The target was a protein-tyrosine-phosphatase from Halteria grandinella.

Target sequence: MDVCACDIQCQIALREINLFEVYPGIVMGPYQAAFKTKQLVEMGVTHVLNVTCREYTKRPKYFKYLDVAIYDTHSEDAKKNFRITNRFIEEARKSTSHHGDCKVLVHSVQGKSRAATFILAYLIGREKMKLKDGLALLRQFVPEVEPNETFMQQLAEYDLEILSNKF

Starting minibinder sequence: QRSPEAEREAEFLVERAEQVLAKRGVSGAEIERVVEKARRMTVPAVKALILSVTDVEEEEAEMLANMLRAFAEQ

A model of the two together, with the target as the first chain:
Amino acid sequence: MDVCACDIQCQIALREINLFEVYPGIVMGPYQAAFKTKQLVEMGVTHVLNVTCREYTKRPKYFKYLDVAIYDTHSEDAKKNFRITNRFIEEARKSTSHHGDCKVLVHSVQGKSRAATFILAYLIGREKMKLKDGLALLRQFVPEVEPNETFMQQLAEYDLEILSNKF
Amino acid sequence: QRSPEAEREAEFLVERAEQVLAKRGVSGAEIERVVEKARRMTVPAVKALILSVTDVEEEEAEMLANMLRAFAEQ
Repeated sequence: MDVCACDIQCQIALREINLFEVYPGIVMGPYQAAFKTKQLVEMGVTHVLNVTCREYTKRPKYFKYLDVAIYDTHSEDAKKNFRITNRFIEEARKSTSHHGDCKVLVHSVQGKSRAATFILAYLIGREKMKLKDGLALLRQFVPEVEPNETFMQQLAEYDLEILSNKF
Repeated sequence: QRSPEAEREAEFLVERAEQVLAKRGVSGAEIERVVEKARRMTVPAVKALILSVTDVEEEEAEMLANMLRAFAEQ
């Protein structure tokens, strides 16, 4: 049963807010996505990774949360968080519920830089995907995906680190 | 006390909330009033205010309330 409970206009609106399952079990979206409780539950989302500095009303009956307070700026160190965020994403993807396999929403403010950064970190570290391939994958859904230059540098460093650990 | 980054994010979120209210048929004058009142109200109070001025679901009103409160000092 993959039929959306919404009509075509609802589906168009969802694409306009950049809310997509970009990889099996991983949903990427903007700040507004965090409030779409009914839709997230219907998608099978059970975990929410908030990679903003914004507090907002939580729904702990429905979701397990991890908040990583980070701004989308050149002075931030996203890489220091990759271990804990990778573990949280993996926890969701390896879990099941009565709705089937669990999924994680990874959201930032616009769903283009911070959310993409932490999803890419997971793809590199746990799925062993090259940074270039991960970027291409996310951009199939959200062409505007563009981690800031500092985050891109941190992702490239992580990519090399993961490659080095194979030897 | 708020960083320039926090202010830019708050402005973005407030602007997006205004756009949603406009799409729901709320007049520009009413939107301006809602935004101004929200500056000094709690999230639950702003949610109630939004429900009084437009016919949105509670889930959307809660979203808008959190967005409009983004400019509030934390």

All structures and binding effects described here were predicted by computation, and none was measured.

## Variant 1: E5H/F12Y/L13M

The starting design served as the first template, the best design so far against which a variant was compared. Three mutations altered its first helix, where Glu5 lay against target Tyr71 and Thr73, Phe12 against Val109 and Gln110, and Leu13 against Tyr31 and Arg54. Predicted binding was greatly reduced. The variant could not be placed reliably on the target, and no single mutation could be blamed.

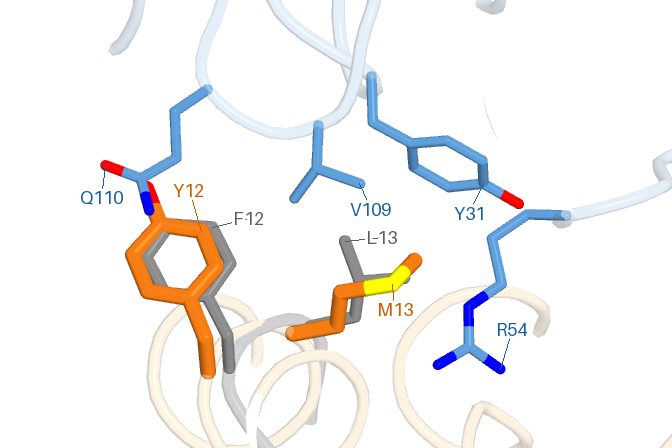
L13M and F12Y near target Tyr31, Arg54, Val109 and Gln110, with old side chains gray, new ones orange and target residues blue. The close-ups each come from a single predicted structure, whose polar contacts are dashed; the description keeps to bonds found in a majority of the models.

## Variant 2: E5Q/A6F/F12N

Binder Glu5 and Phe12 were changed along with Ala6, which touched target Tyr71 and made a backbone hydrogen bond with Arg54. This variant was expected to be a much weaker binder. Its position was uncertain, although small, polar asparagine plausibly covered Val109 poorly.

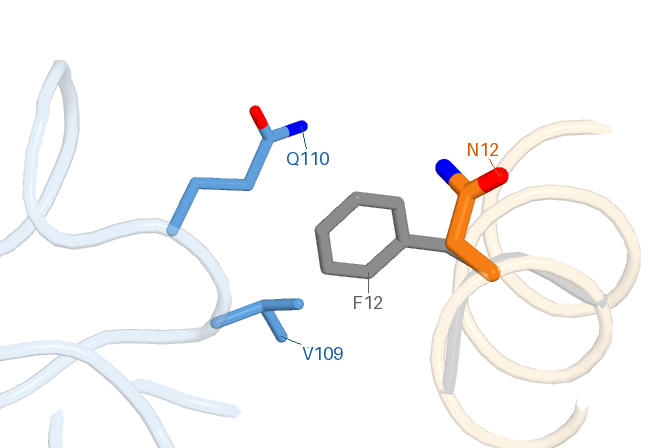
F12N near target Val109 and Gln110, superimposed on the template's pose.

## Variant 3: M63E

Met63, in the binder's fourth helix, rested on target Gln32 and Phe35. Replacing it with glutamate was predicted to be strongly deleterious. No dependable binding mode emerged, perhaps because a carboxylate is costly to bury against an aromatic ring.

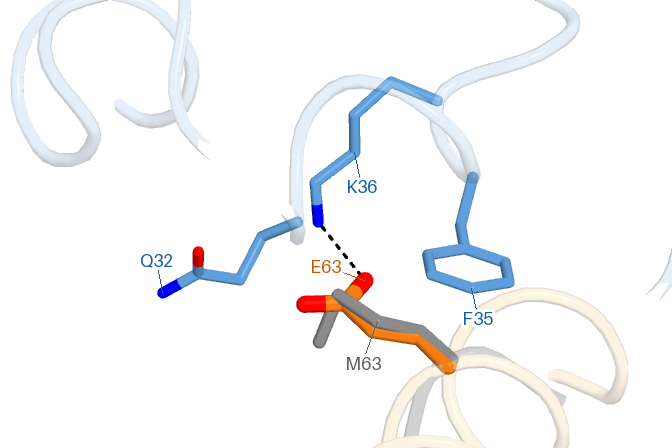
M63E near target Gln32, Phe35 and Lys36.

## Variant 4: E18R/E59D/M63E

M63E was combined with mutations at binder Glu18, which had no stable target contact, and Glu59, which touched target Phe35, Lys36 and Thr37 and hydrogen-bonded to the backbone of Thr37 and Lys38. The combination was predicted to diminish binding. Arg18 stayed out of contact, and Asp59 traded those interactions for a salt bridge to target Arg59. Glu63 still touched Gln32 and Phe35 and paired with Lys36, but the new charge pairs apparently did not repay the losses.

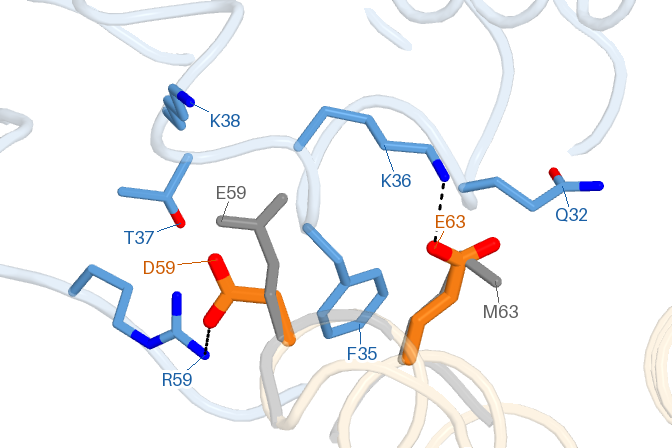
E59D and M63E near target Gln32, Phe35, Lys36, Thr37, Lys38 and Arg59.

## Variant 5: A6S/E9F/M63L

Besides Ala6 and Met63, this variant replaced binder Glu9, which formed salt bridges with target Arg54 and Arg114 and touched Tyr71 and Val109. The mutations were expected to hurt badly. The complex could not be modelled with confidence. Removing an acid from between two arginines was a likely cause, though it was not tested alone.

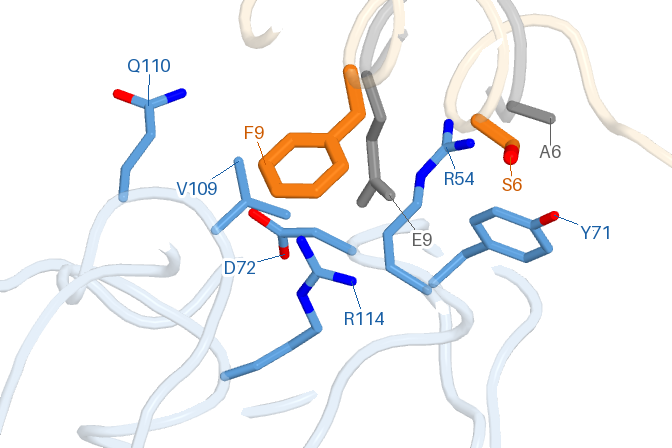
E9F and A6S near target Arg54, Tyr71, Asp72, Val109, Gln110 and Arg114, superimposed on the template's pose.

## Variant 6: M67S

Binder Met67, which lay across target Tyr31 and Gln32, became serine. Predicted binding was reduced. Ser67 only grazed Tyr31, suggesting that the site needed a longer, nonpolar side chain. Binder Lys47 also came close to the like-charged target Arg59.

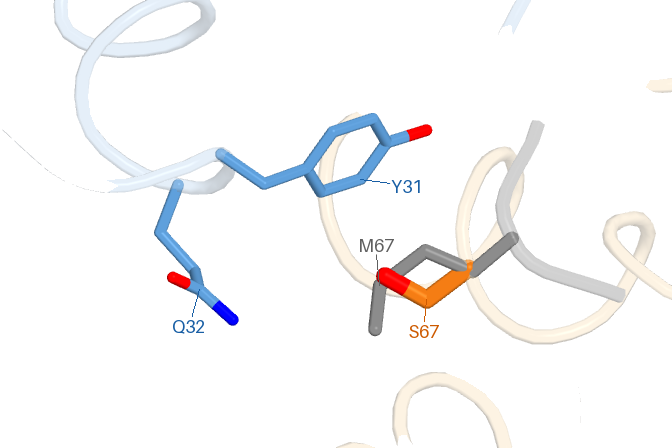
M67S near target Tyr31 and Gln32.

## Variant 7: F12W

Binder Phe12, against target Val109 and Gln110, was enlarged to tryptophan. This mutation was predicted to boost binding. Trp12 kept both contacts and also reached Gln32, so the larger ring probably covered more of the target's surface. The variant became the template.

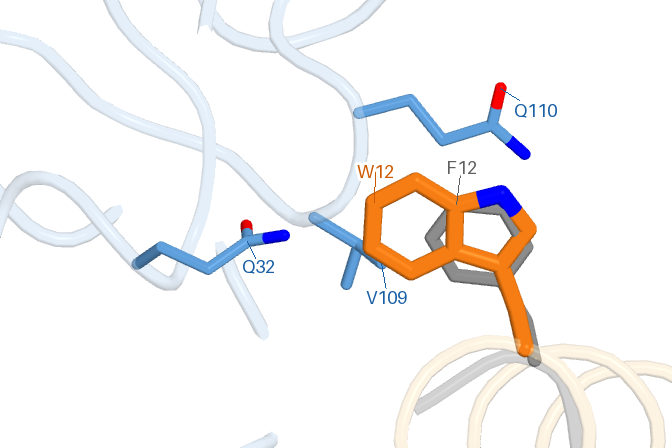
F12W near target Gln32, Val109 and Gln110.

## Variant 8: E59D/E73Q

Binder Glu59, beside target residues Phe35 to Lys38, was shortened, and binder Glu73, which paired with target Arg54, lost its charge. Together the mutations were predicted to be neutral. Asp59 gave up the old contacts and took over a salt bridge to target Arg59 from binder Glu62, while Gln73 hydrogen-bonded to the backbone of target Glu55. These exchanges may have balanced, and the template was retained.

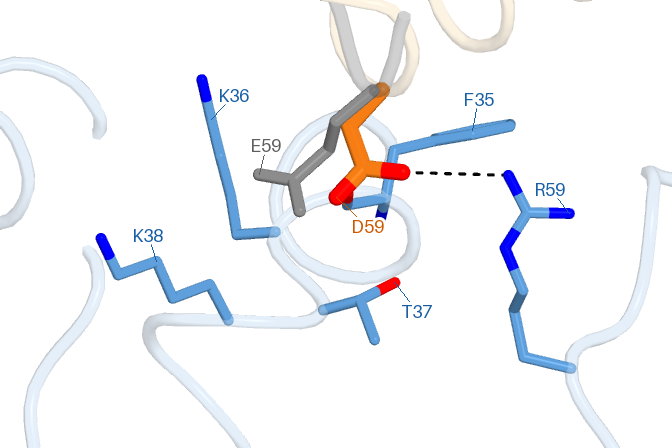
E59D near target Phe35, Lys36, Thr37, Lys38 and Arg59.

## Variant 9: K23R/N66D

Binder Lys23 had no lasting target contact, whereas Asn66 touched target Phe35 and Tyr56 and hydrogen-bonded to Thr57. The double mutant was expected to be a weaker binder. Arg23 paired with target Glu16, and Asp66 left Tyr56 and Thr57 for a hydrogen bond to Tyr31 and a salt bridge to Arg54. Binder Ala6 and Glu9 lost their bonds to Arg54, suggesting that the new acid competed for that arginine.

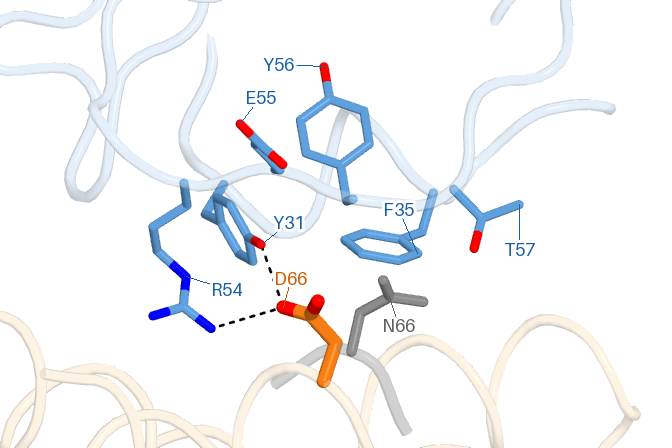
N66D near target Tyr31, Phe35, Arg54, Glu55, Tyr56 and Thr57.

## Variant 10: V43I/M63E/Q74R

Here M63E accompanied mutations at binder Val43, which brushed target Thr57, and Gln74, which brushed Cys53 and Tyr71. The set was predicted to be deleterious. Ile43 remained marginal, Arg74 held no contact, and Glu63 again paired with target Lys36. That salt bridge seemed a poor substitute for methionine against Phe35.

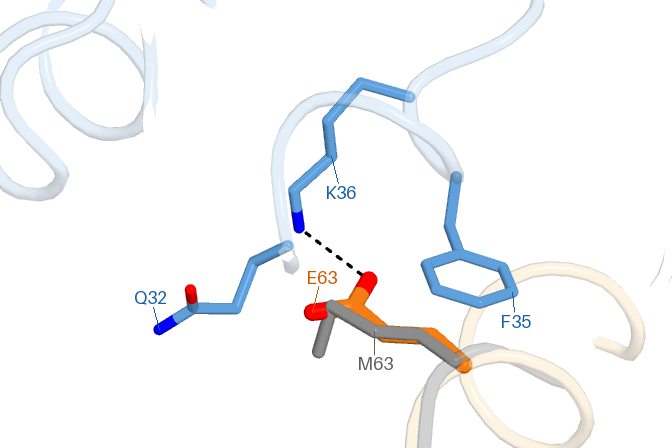
M63E beside target Gln32, Phe35 and Lys36.

## Variant 11: A6Y/W12Y/E59Q

This variant changed binder Ala6 beside target Arg54 and Tyr71, Trp12 on Gln32, Val109 and Gln110, and Glu59 beside Phe35 to Lys38. Predicted binding was essentially unchanged. Tyr6 added packing with Cys53 and Arg54, Tyr12 lost Gln32, and Gln59 kept the backbone hydrogen bonds. A gain at position 6 may have offset a loss at 12, and the template stood.

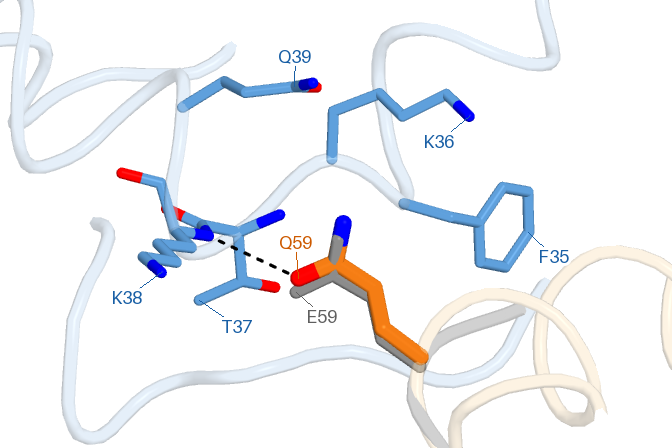
E59Q near target Phe35, Lys36, Thr37, Lys38 and Gln39.

## Variant 12: A6I/W12Q/E73R

Binder Ala6 and Trp12 were replaced again, together with Glu73, a salt-bridge partner of target Arg54. The mutations were predicted to diminish binding sharply. No trustworthy complex was obtained. Both the missing ring at 12 and a positive charge near Arg54 could have contributed.

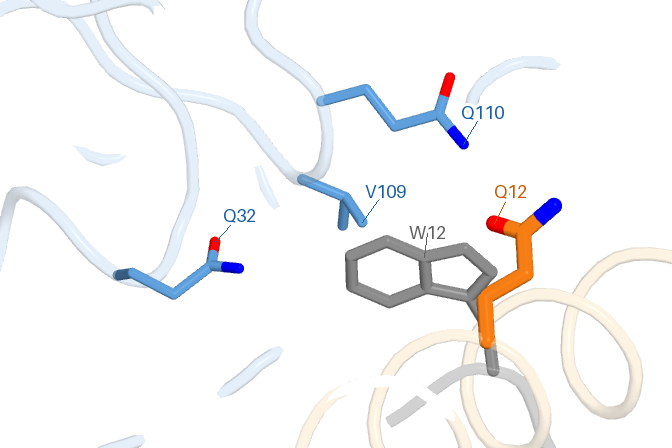
W12Q near target Gln32, Val109 and Gln110.

## Variant 13: E62Q

Binder Glu62, which touched target Thr57 and paired with Arg59, became its uncharged amide. This was expected to hurt severely. The binding mode became uncertain, but because glutamine has nearly the same shape, the lost charge was the likely reason.

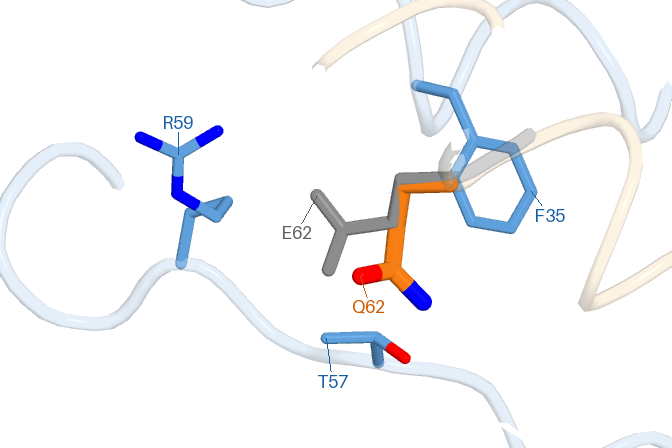
E62Q near target Phe35, Thr57 and Arg59, superimposed on the template's pose.

## Variant 14: E5F/E62M/E73I

Three binder glutamates became hydrophobic: Glu5 on target Thr73, Glu62 paired with Arg59, and Glu73 paired with Arg54. A much weaker binder was expected. Phe5 and Met62 still touched Thr73 and Thr57, respectively, but Ile73 made no stable contact and both salt bridges disappeared. Packing apparently could not replace charge pairing, consistent with E62Q.

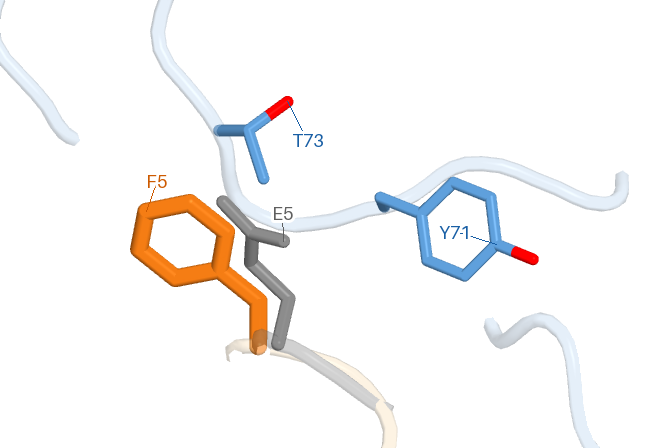
E5F near target Tyr71 and Thr73.

## Variant 15: A6D/R16Q

Binder Ala6, beside target Arg54 and Tyr71, was mutated together with Arg16, which only skimmed Gln32. Predicted binding was improved. Asp6 kept the alanine's contacts and added a salt bridge to Arg54, this time without displacing binder Glu9, while Gln16 remained peripheral. The bridge was the likelier explanation, although the mutations were not separated. Both entered the template.

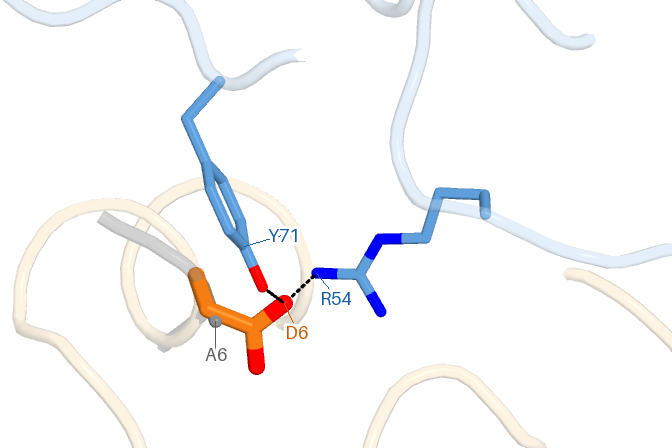
A6D near target Arg54 and Tyr71.

## Variant 16: A10I/S52E/N66L

Binder Ala10 lightly touched target Arg54, Ser52 had no persistent contact, and Asn66 lay on Phe35 and Tyr56 while hydrogen-bonding to Thr57. The three mutations were predicted to be beneficial. Ile10 and Glu52 added no contacts, and Leu66 kept the aromatic packing without the hydrogen bonds. Binder Glu59 shifted to pair with target Arg59, and Asp6 lost its backbone bond to Arg54. Leucine may have suited the two rings better, but its contribution was not isolated. All three were carried forward.

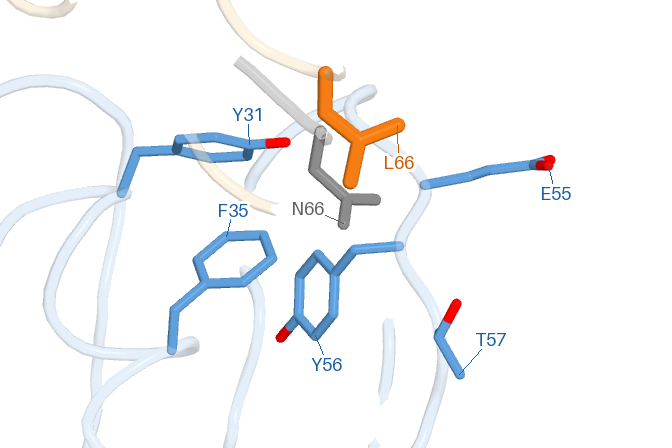
N66L near target Tyr31, Phe35, Glu55, Tyr56 and Thr57.

## Variant 17: D6M/W12N

Binder Asp6 paired with target Arg54 and touched Tyr71, while Trp12 spanned Gln32, Val109 and Gln110. With both replaced, predicted binding was greatly reduced. Met6 retained only Tyr71, Asn12 only Gln110, and binder Met67 lost Gln32. Losing both a salt bridge and the broad ring probably loosened the first helix's hold.

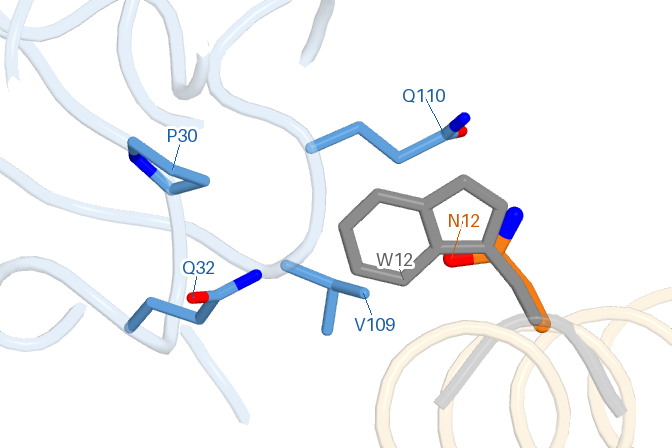
W12N near target Pro30, Gln32, Val109 and Gln110.

## The final design and the target's preferences

Variant 16 was the best design overall, carrying A6D/A10I/F12W/R16Q/S52E/N66L. Its interface was modelled with confidence, and it was expected to be a much stronger binder than the starting design.

Final sequence: QRSPEDEREIEWLVEQAEQVLAKRGVSGAEIERVVEKARRMTVPAVKALILEVTDVEEEEAEMLALMLRAFAEQ

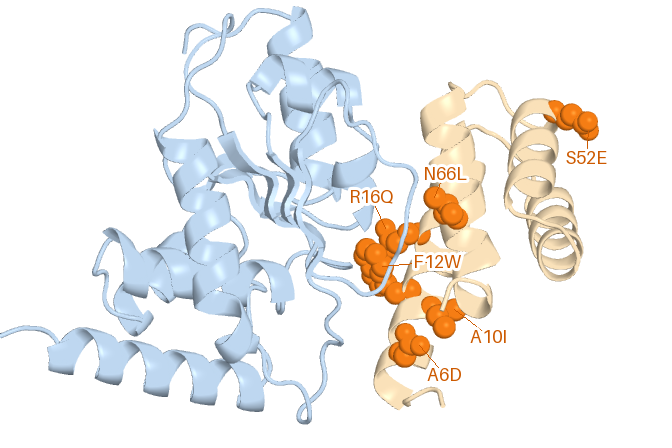
The whole final complex, with the target pale blue, the binder pale orange and side chains that differ from the start as orange spheres.

The predictions favored acids facing the target's arginines: binder Asp6 and Glu9 at Arg54, Glu9 also at Arg114, and Glu62 at Arg59. They favored a large aromatic at binder position 12, preferably tryptophan, over target Gln32, Val109 and Gln110. Nonpolar Leu13, Met63, Leu66 and Met67 covered the target surface formed by Tyr31, Gln32, Phe35 and Tyr56, with single mutations supporting the two methionines. Binder position 59 appeared more tolerant, accepting aspartate or glutamine in neutral combinations.

The predictions argued against neutralizing binder Glu62, shrinking Met67 or placing glutamate at 63. With evidence only from combined mutations, they also disfavored replacing Glu9, putting a polar amide at 12 or placing aspartate at 66. A new salt bridge accompanied better predicted binding when it added to the existing interface, but not when it displaced another bridge or replaced nonpolar packing.